Interviewer: A methionine sits on a helix in the middle of this site, with charged residues on either side. What are we looking at?

Designer: A NYN domain-containing protein from Brassicaceae, possibly just one domain of it, paired with a 68-residue helical minibinder. All the structures and binding effects here are computed, not measured.

Interviewer: The target sequence is: MVVNYIAATPEYATAKIAVWWDLKGCPIPEGYDARRVRPSMEAAFKQRGYSGPVSITAYGDHKQTPDHLLRGLSSTGVALAHTIPEAHCNIMRLDWMDWQDCNPPPATMMLIFDGVDNVFSPNLVLEQQMTNYNLFVAYSYRPCKMSALVTSAEWLWESLLAGKRTQRFPKEETFEESVPDGFWSSS

The starting binder is: GKKKKQKFIKIVRKIEKILQKIAIYISQYKSKNDDDDDDDDKDDVKFLLKIMEKIKKILEKLLKKMAN

A model of the two together, with the target as the first chain:
Amino acid sequence: MVVNYIAATPEYATAKIAVWWDLKGCPIPEGYDARRVRPSMEAAFKQRGYSGPVSITAYGDHKQTPDHLLRGLSSTGVALAHTIPEAHCNIMRLDWMDWQDCNPPPATMMLIFDGVDNVFSPNLVLEQQMTNYNLFVAYSYRPCKMSALVTSAEWLWESLLAGKRTQRFPKEETFEESVPDGFWSSS
Amino acid sequence: GKKKKQKFIKIVRKIEKILQKIAIYISQYKSKNDDDDDDDDKDDVKFLLKIMEKIKKILEKLLKKMAN
Repeated sequence: MVVNYIAATPEYATAKIAVWWDLKGCPIPEGYDARRVRPSMEAAFKQRGYSGPVSITAYGDHKQTPDHLLRGLSSTGVALAHTIPEAHCNIMRLDWMDWQDCNPPPATMMLIFDGVDNVFSPNLVLEQQMTNYNLFVAYSYRPCKMSALVTSAEWLWESLLAGKRTQRFPKEETFEESVPDGFWSSS
Repeated sequence: GKKKKQKFIKIVRKIEKILQKIAIYISQYKSKNDDDDDDDDKDDVKFLLKIMEKIKKILEKLLKKMAN
């Protein structure tokens, strides 16, 4: 089943893709080979027309992550960033802001998280209004505030790892106005 | 107006980066002391984080006004 799908524009089709991945919020499923995470992401991107170079940083507490998972991720070029509890969202946010300073559009940013409100700041919404970064998102459970973001693609984390496309995509981007759609915003 | 918005966004991003760095520092400091179940320092850290969150919300409201 094909959900609402926005094909890659020419300038983004080969542009770099940077992924910030919260291991705590979107863990590797039990029994899943960690070496398959990167290829599964790359295949999902290619299915949507995105063939650019991929960089992936996984954020997690090394003391709470089994060594075989860390080794499997590292062996396929996933960078590992140690985080302490309650700071991982702040570290991810700072890291992607630093990355933006050095990596202008066209580029695709992908956030993989589990609905933590600190990641969904109004600054992220404003960044989409003021910059041309393409945005991908994956999550274990869809955050209630996802409607505030304009994404080119969304995945359920487990579906992305399984190589399936199951996510329904929101309507086209309309940040200049609220979309009344024949409804009041119903007070 | 768009040049002023872009200068404002640069300033707001710089402030947000500083807030993120401070939040990381406090969390790392608290994590080292968390095993002690410390009393007053834990409350002070929670208070500081609450203040930082309020500043972040103020910045977010300002950004919204500038986006219009």

Each step alters the template, the best design so far. First come Arg13Glu and Leu63Phe. Binder Arg13 meets target Met97 and Gln100 and forms salt bridges with Asp101 and Glu127, while Leu63 rests on target Asn123 and Leu126. Would the binder lose grip?

Designer: Yes, its predicted grip loosens sharply, with no reliable pose. Glutamate may repel the two target acids, but neither substitution is isolated.

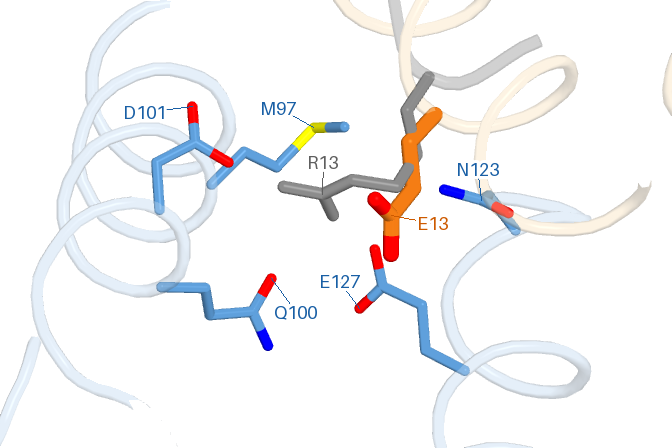
Arg13Glu, old side chain gray and new orange, with target Met97, Asp101 and Glu127 in blue. Each close-up shows one of several predicted models, with close polar atoms joined by dashes; the discussion ignores those that don't recur across predictions.

Interviewer: Binder Glu16 pairs with target Arg93, touches Met97 and hydrogen-bonds to Asn123. Lys17 lies across target Leu94 and Met97, pairing with Asp98 and Asp101, and Ala23 grazes target Asn90. Are Glu16Ile, Lys17Ile and Ala23Tyr tolerated together?

Designer: No, much of the predicted affinity goes, and the placement becomes uncertain. Removing both charged side chains is a plausible cause.

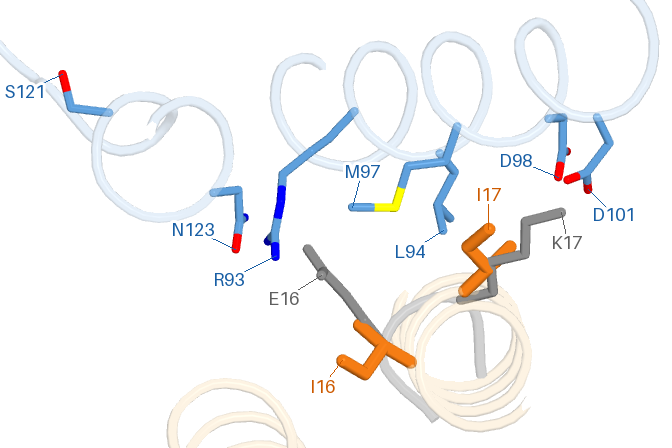
Lys17Ile and Glu16Ile with target Arg93, Asp98 and Asp101.

Interviewer: Which way does binding move with Glu16His alone, replacing that partner of target Arg93?

Designer: Steeply downward in the prediction, with no dependable pose. Histidine is bulkier and lacks the negative charge, so it probably suits that arginine poorly.

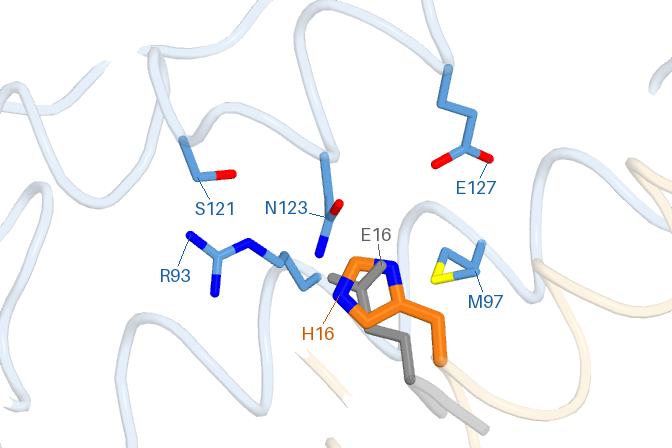
Glu16His with target Arg93, Met97 and Asn123.

Interviewer: Arg13Lys and Glu16Asn revisit those salt-bridging positions, joined by Ala67Asp, where alanine brushes target Leu126 and Gln129. Would the grip loosen?

Designer: Yes, the modelled grip loosens. Lys13 keeps arginine's partners except target Glu127, Asn16 retains only target Met97, and Asp67 makes no lasting contact. The missing polar links may explain it.

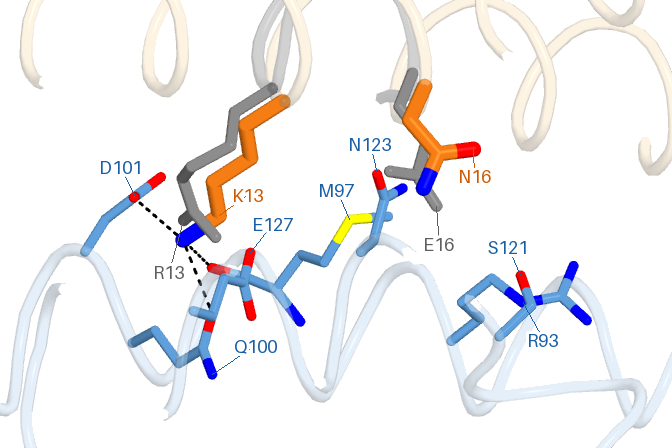
Arg13Lys and Glu16Asn with target Arg93, Met97 and Glu127.

Interviewer: Binder Gln20 hydrogen-bonds to target Asn90 and leans on Arg93. Is Gln20Trp tolerated?

Designer: No, predicted affinity drops greatly, and no clear pose emerges. The large ring probably fits this polar spot badly.

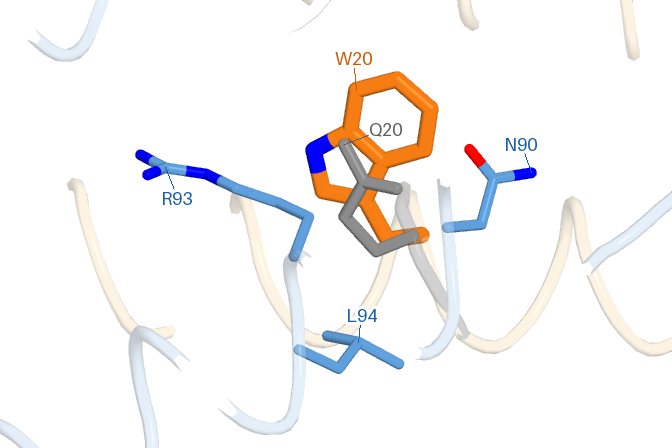
Gln20Trp with target Asn90, Arg93 and Leu94.

Interviewer: Glu16Gln and Lys17Ala replace the partners of target Arg93, Asp98 and Asp101. Which direction does binding take?

Designer: Far downward, as computed, leaving the pose unresolved. Neither new residue can form salt bridges, and alanine offers less packing surface, so either could contribute.

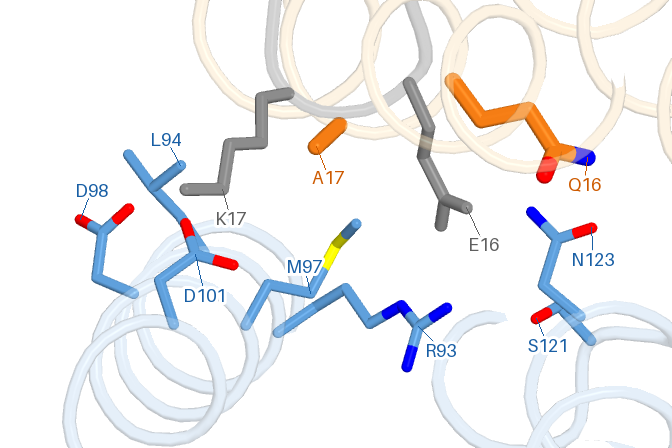
Lys17Ala and Glu16Gln, laid onto the earlier design's pose, with target Arg93, Asp98 and Asp101.

Interviewer: Would Lys17Arg, facing those same two aspartates, cost any grip?

Designer: No, the predicted grip stays about the same, and the template keeps lysine. Arginine preserves the packing and salt bridges and adds a hydrogen bond to the target's Met97 backbone, while binder Glu16 loses its bond to Asn123. Either long, positive side chain seems to serve.

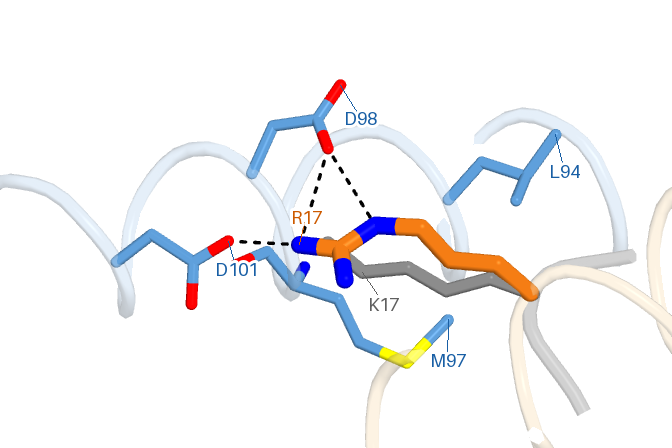
Lys17Arg with target Leu94, Met97, Asp98 and Asp101.

Interviewer: Is Glu16Met tolerated, where glutamate reaches target Arg93, Met97 and Asn123?

Designer: No, predicted affinity falls. Methionine only skims those residues. Binder Glu60 picks up a salt bridge to Arg93, apparently without making up the loss.

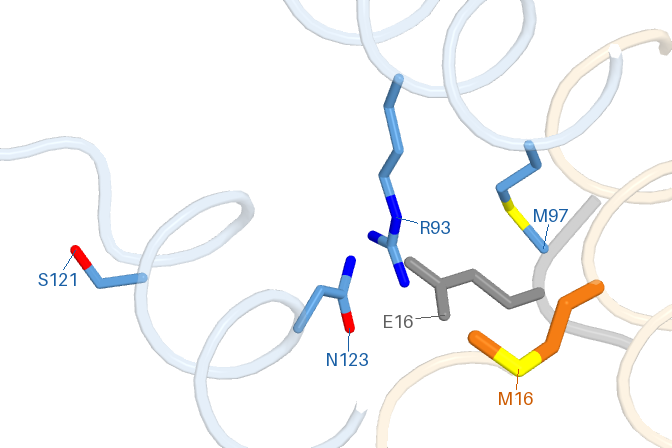
Glu16Met with target Arg93, Met97 and Asn123.

Interviewer: Binder Ile24 nestles against target Asn90, Ile91 and Leu94. Where does Ile24Ser send binding?

Designer: Sharply downward in the model, with no trustworthy pose. Small, polar serine probably cannot cover this largely hydrophobic patch.

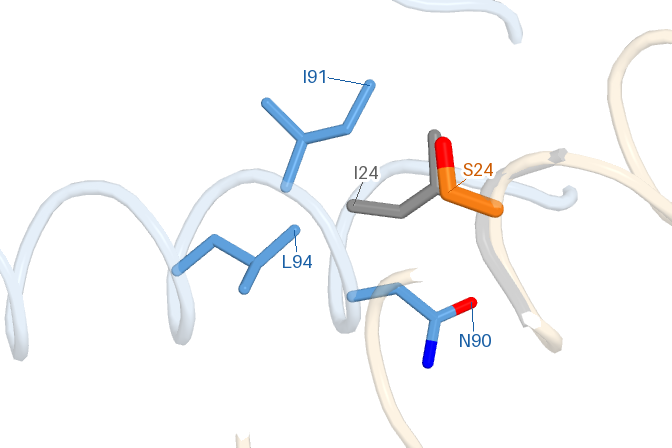
Ile24Ser with target Asn90, Ile91 and Leu94.

Interviewer: Next, Ile24Phe on that patch comes with Arg13Gln, beside target Met97 and the acids. Would the binder lose grip?

Designer: Yes, the expected grip is far weaker, and the placement is unclear. The ring may fit poorly or the salt bridges may be missed, but this step cannot separate the two.

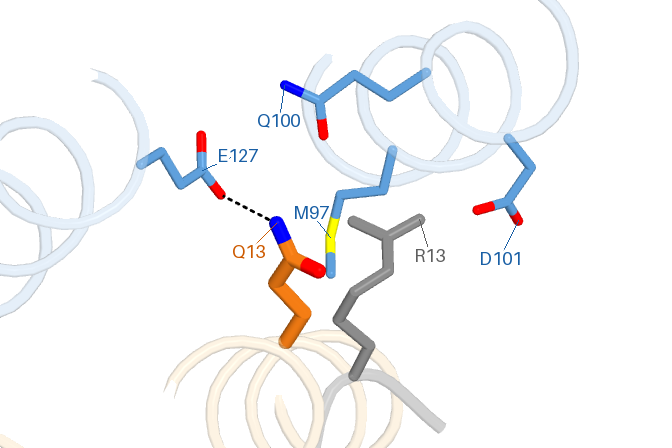
Arg13Gln with target Met97, Gln100, Asp101 and Glu127.

Interviewer: Is Arg13Gln tolerated alongside Asp39Ser, at a second-helix position with no stable target contact?

Designer: Yes, and predicted affinity even improves, so both enter the template. Gln13 keeps the packing on target Met97 and the hydrogen bond to Gln100, and binder Lys5 now reaches target Met130. Ser39 still makes no lasting contact, and neither substitution can take sole credit. Arginine appears dispensable, which casts suspicion on Phe24 in the previous step.

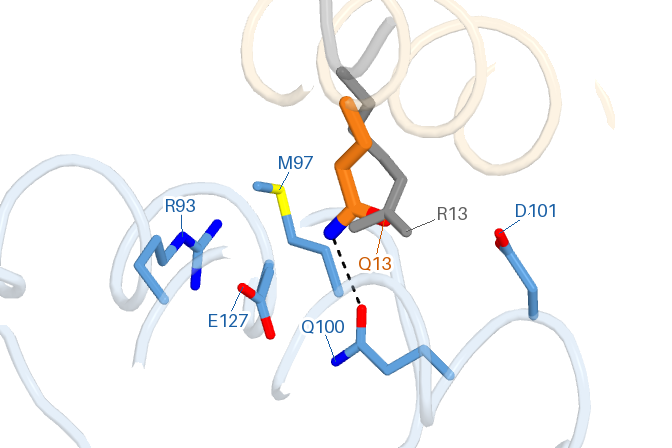
Arg13Gln with target Arg93, Met97 and Gln100.

Interviewer: Binder Val12 lightly brushes target Leu126. Which way does Val12Trp move binding?

Designer: Far downward, by prediction. Tryptophan settles against target Asn123, and binder Glu16 stops packing against target Arg93. The ring may crowd that polar cluster.

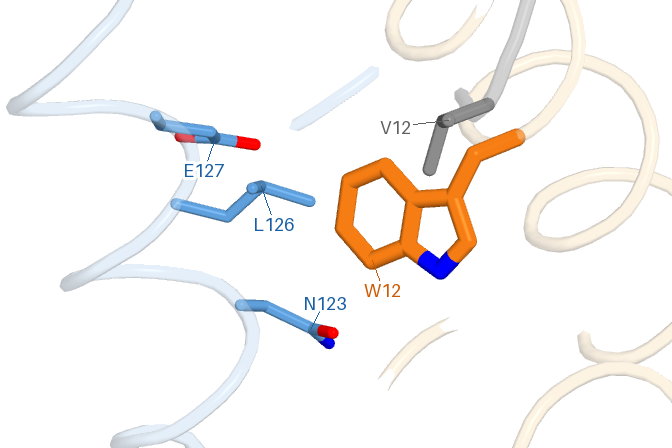
Val12Trp with target Asn123, Leu126 and Glu127.

Interviewer: Binder Ser31 just reaches target Ile84. Would Ser31His loosen the grip?

Designer: No, the modelled grip tightens, and His31 joins the template. It rests against Ile84, probably covering surface that serine leaves exposed.

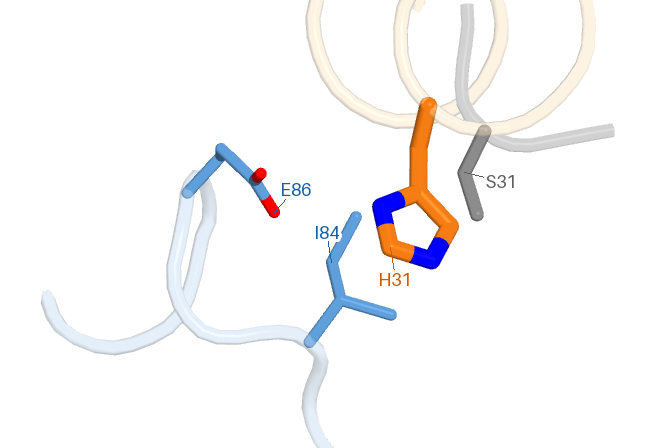
Ser31His with target Ile84 and Glu86.

Interviewer: Now take Gln20Glu, Lys21Arg and Gln28Tyr. Gln20 contacts target Asn90, Arg93 and Leu94, Lys21 also touches Leu94, and Gln28 meets target Ile84. Is the combination tolerated?

Designer: Yes, predicted affinity rises, and all three are carried forward. Glu20 keeps the Asn90 hydrogen bond and adds a salt bridge to Arg93. Arg21 stays on Leu94 and pairs with target Asp98, while Tyr28 spreads over target Ile84, Ala87 and Ile91. Elsewhere, binder Gln6 gains target Met130 and Asn132, and binder Glu16 trades packing on Arg93 for Pro122. Matched charges and broader packing probably help, though their shares are unknown.

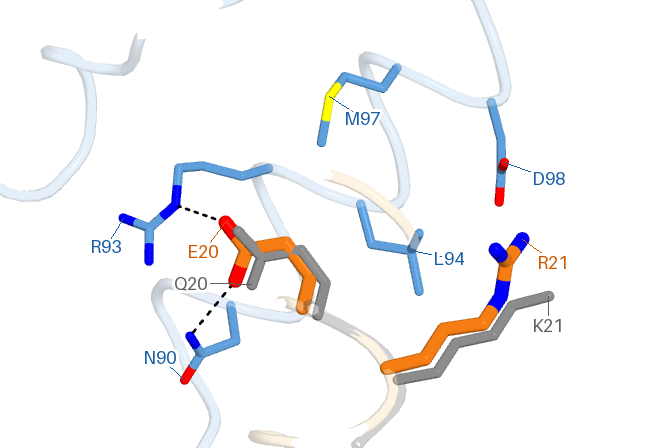
Gln20Glu and Lys21Arg with target Asn90, Arg93, Leu94 and Asp98.

Interviewer: What direction does binding take with Arg21Asp, at that contact with target Leu94 and Asp98?

Designer: Steeply downward in the prediction, without a reliable pose. Aspartate probably repels Asp98 and lacks the long stem that lysine or arginine lays on Leu94.

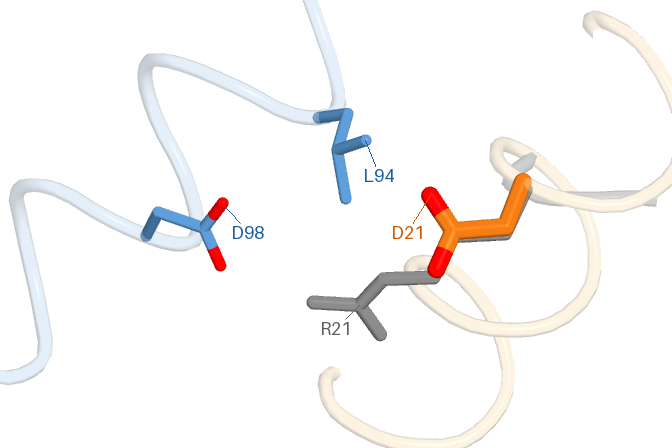
Arg21Asp, laid onto the earlier design's pose, with target Leu94 and Asp98.

Interviewer: Binder Lys14 has no regular target partner, and Ser27 sits against target Glu86 and Ala87. Would Lys14Glu with Ser27Lys lose grip?

Designer: Yes, the computed grip loosens greatly. Lys27 hydrogen-bonds to target Asn90 and the Glu86 backbone, but Glu14 lies near target Asp101. The binder shifts, and its Lys5 and Gln6 leave target Met130. Charge repulsion, the longer side chain at 27, or both may be responsible.

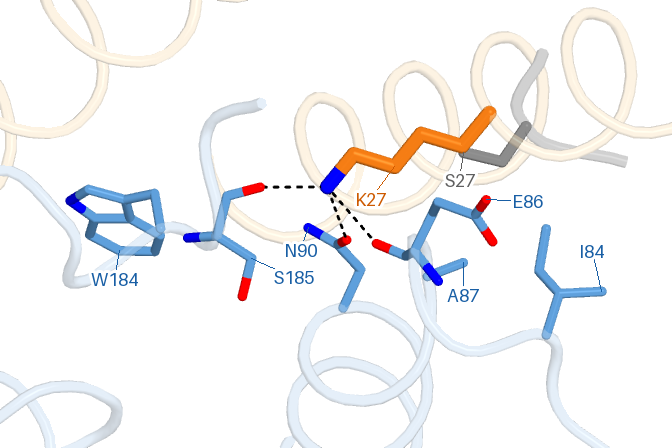
Ser27Lys with target Glu86, Ala87 and Asn90.

Interviewer: Binder Ile9 now touches target Leu126, Glu127 and Met130, while Glu16 meets target Met97, Pro122 and Asn123. Are Ile9Phe and Glu16Gln tolerated?

Designer: No, predicted affinity declines. Phe9 keeps those partners and adds target Thr131. Gln16 retains Met97 and a hydrogen bond to Asn123 but loses Pro122. With gains and losses elsewhere too, the contacts give no clear explanation.

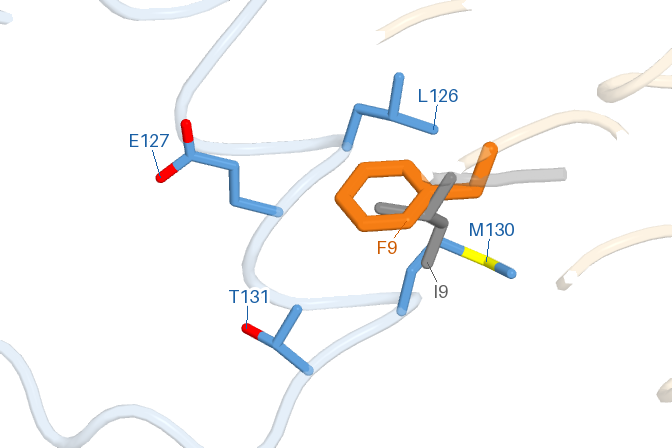
Ile9Phe with target Leu126, Glu127, Met130 and Thr131.

Interviewer: Glu16Gln and Ser27Lys return, at the contacts with target Asn123 and Ala87 respectively, alongside Glu60Asp, where glutamate currently has no steady partner. Which way does binding go?

Designer: Far downward, as modelled. Gln16 only grazes target Met97, Lys27 again bonds to target Glu86 and Asn90, and Asp60 brushes Asn123. The pose shifts, with binder Lys56 near the similarly positive target Arg93. Both Lys27 variants shift, which is suggestive, but neither isolates it.

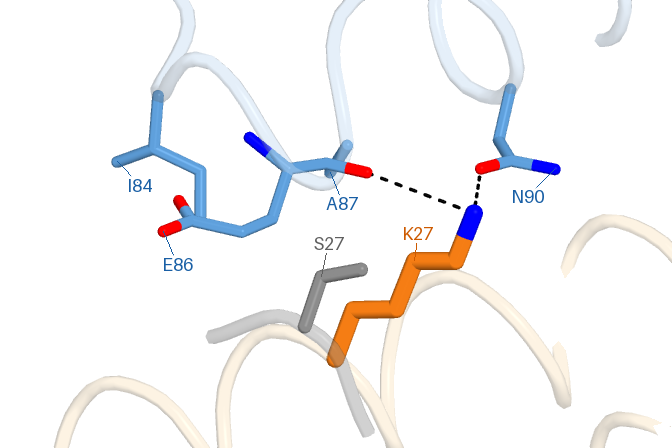
Ser27Lys with target Ile84, Glu86, Ala87 and Asn90.

Interviewer: Which design comes out best overall?

Designer: The template carrying Arg13Gln, Gln20Glu, Lys21Arg, Gln28Tyr, Ser31His and Asp39Ser. It is predicted to bind far better than the start, with a confidently modelled interface.

Its sequence is: GKKKKQKFIKIVQKIEKILERIAIYISYYKHKNDDDDDSDDKDDVKFLLKIMEKIKKILEKLLKKMAN

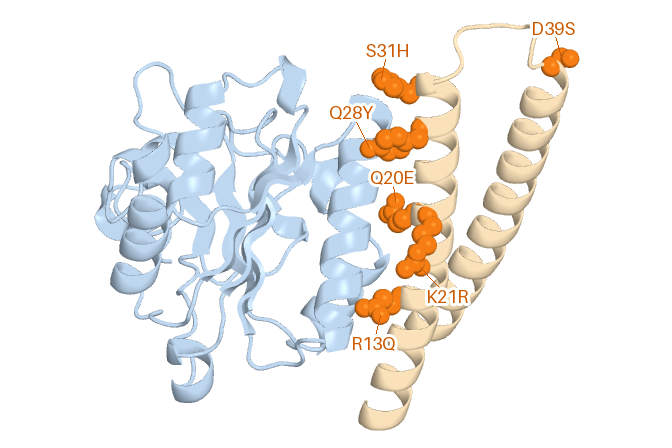
The whole final complex, target pale blue and binder pale orange, with side chains that differ from the start as orange spheres.

Interviewer: So what does this target want from a binder?

Designer: The predictions favor one helix carrying most of the interface, with matched charges around target Met97. That means glutamates at binder positions 16 and 20, toward target Asn123 and Arg93, and long positive side chains at 17 and 21, crossing target Leu94 toward Asp98, with 17 also reaching Asp101. Glutamine can serve at 13.

Toward one end, they favor isoleucine at 24 and rings at 28 and 31 over the target's patch around Ile84 and Ile91, though only His31's gain is isolated. At the other, binder Lys5, Gln6 and Ile9 cover target Met130.

They disfavor replacing Glu16, tryptophan at 12 or 20, aspartate at 21 and serine at 24. Less certainly, since these come only in combinations, they also disfavor glutamate at 13 or 14, phenylalanine at 24 and lysine at 27.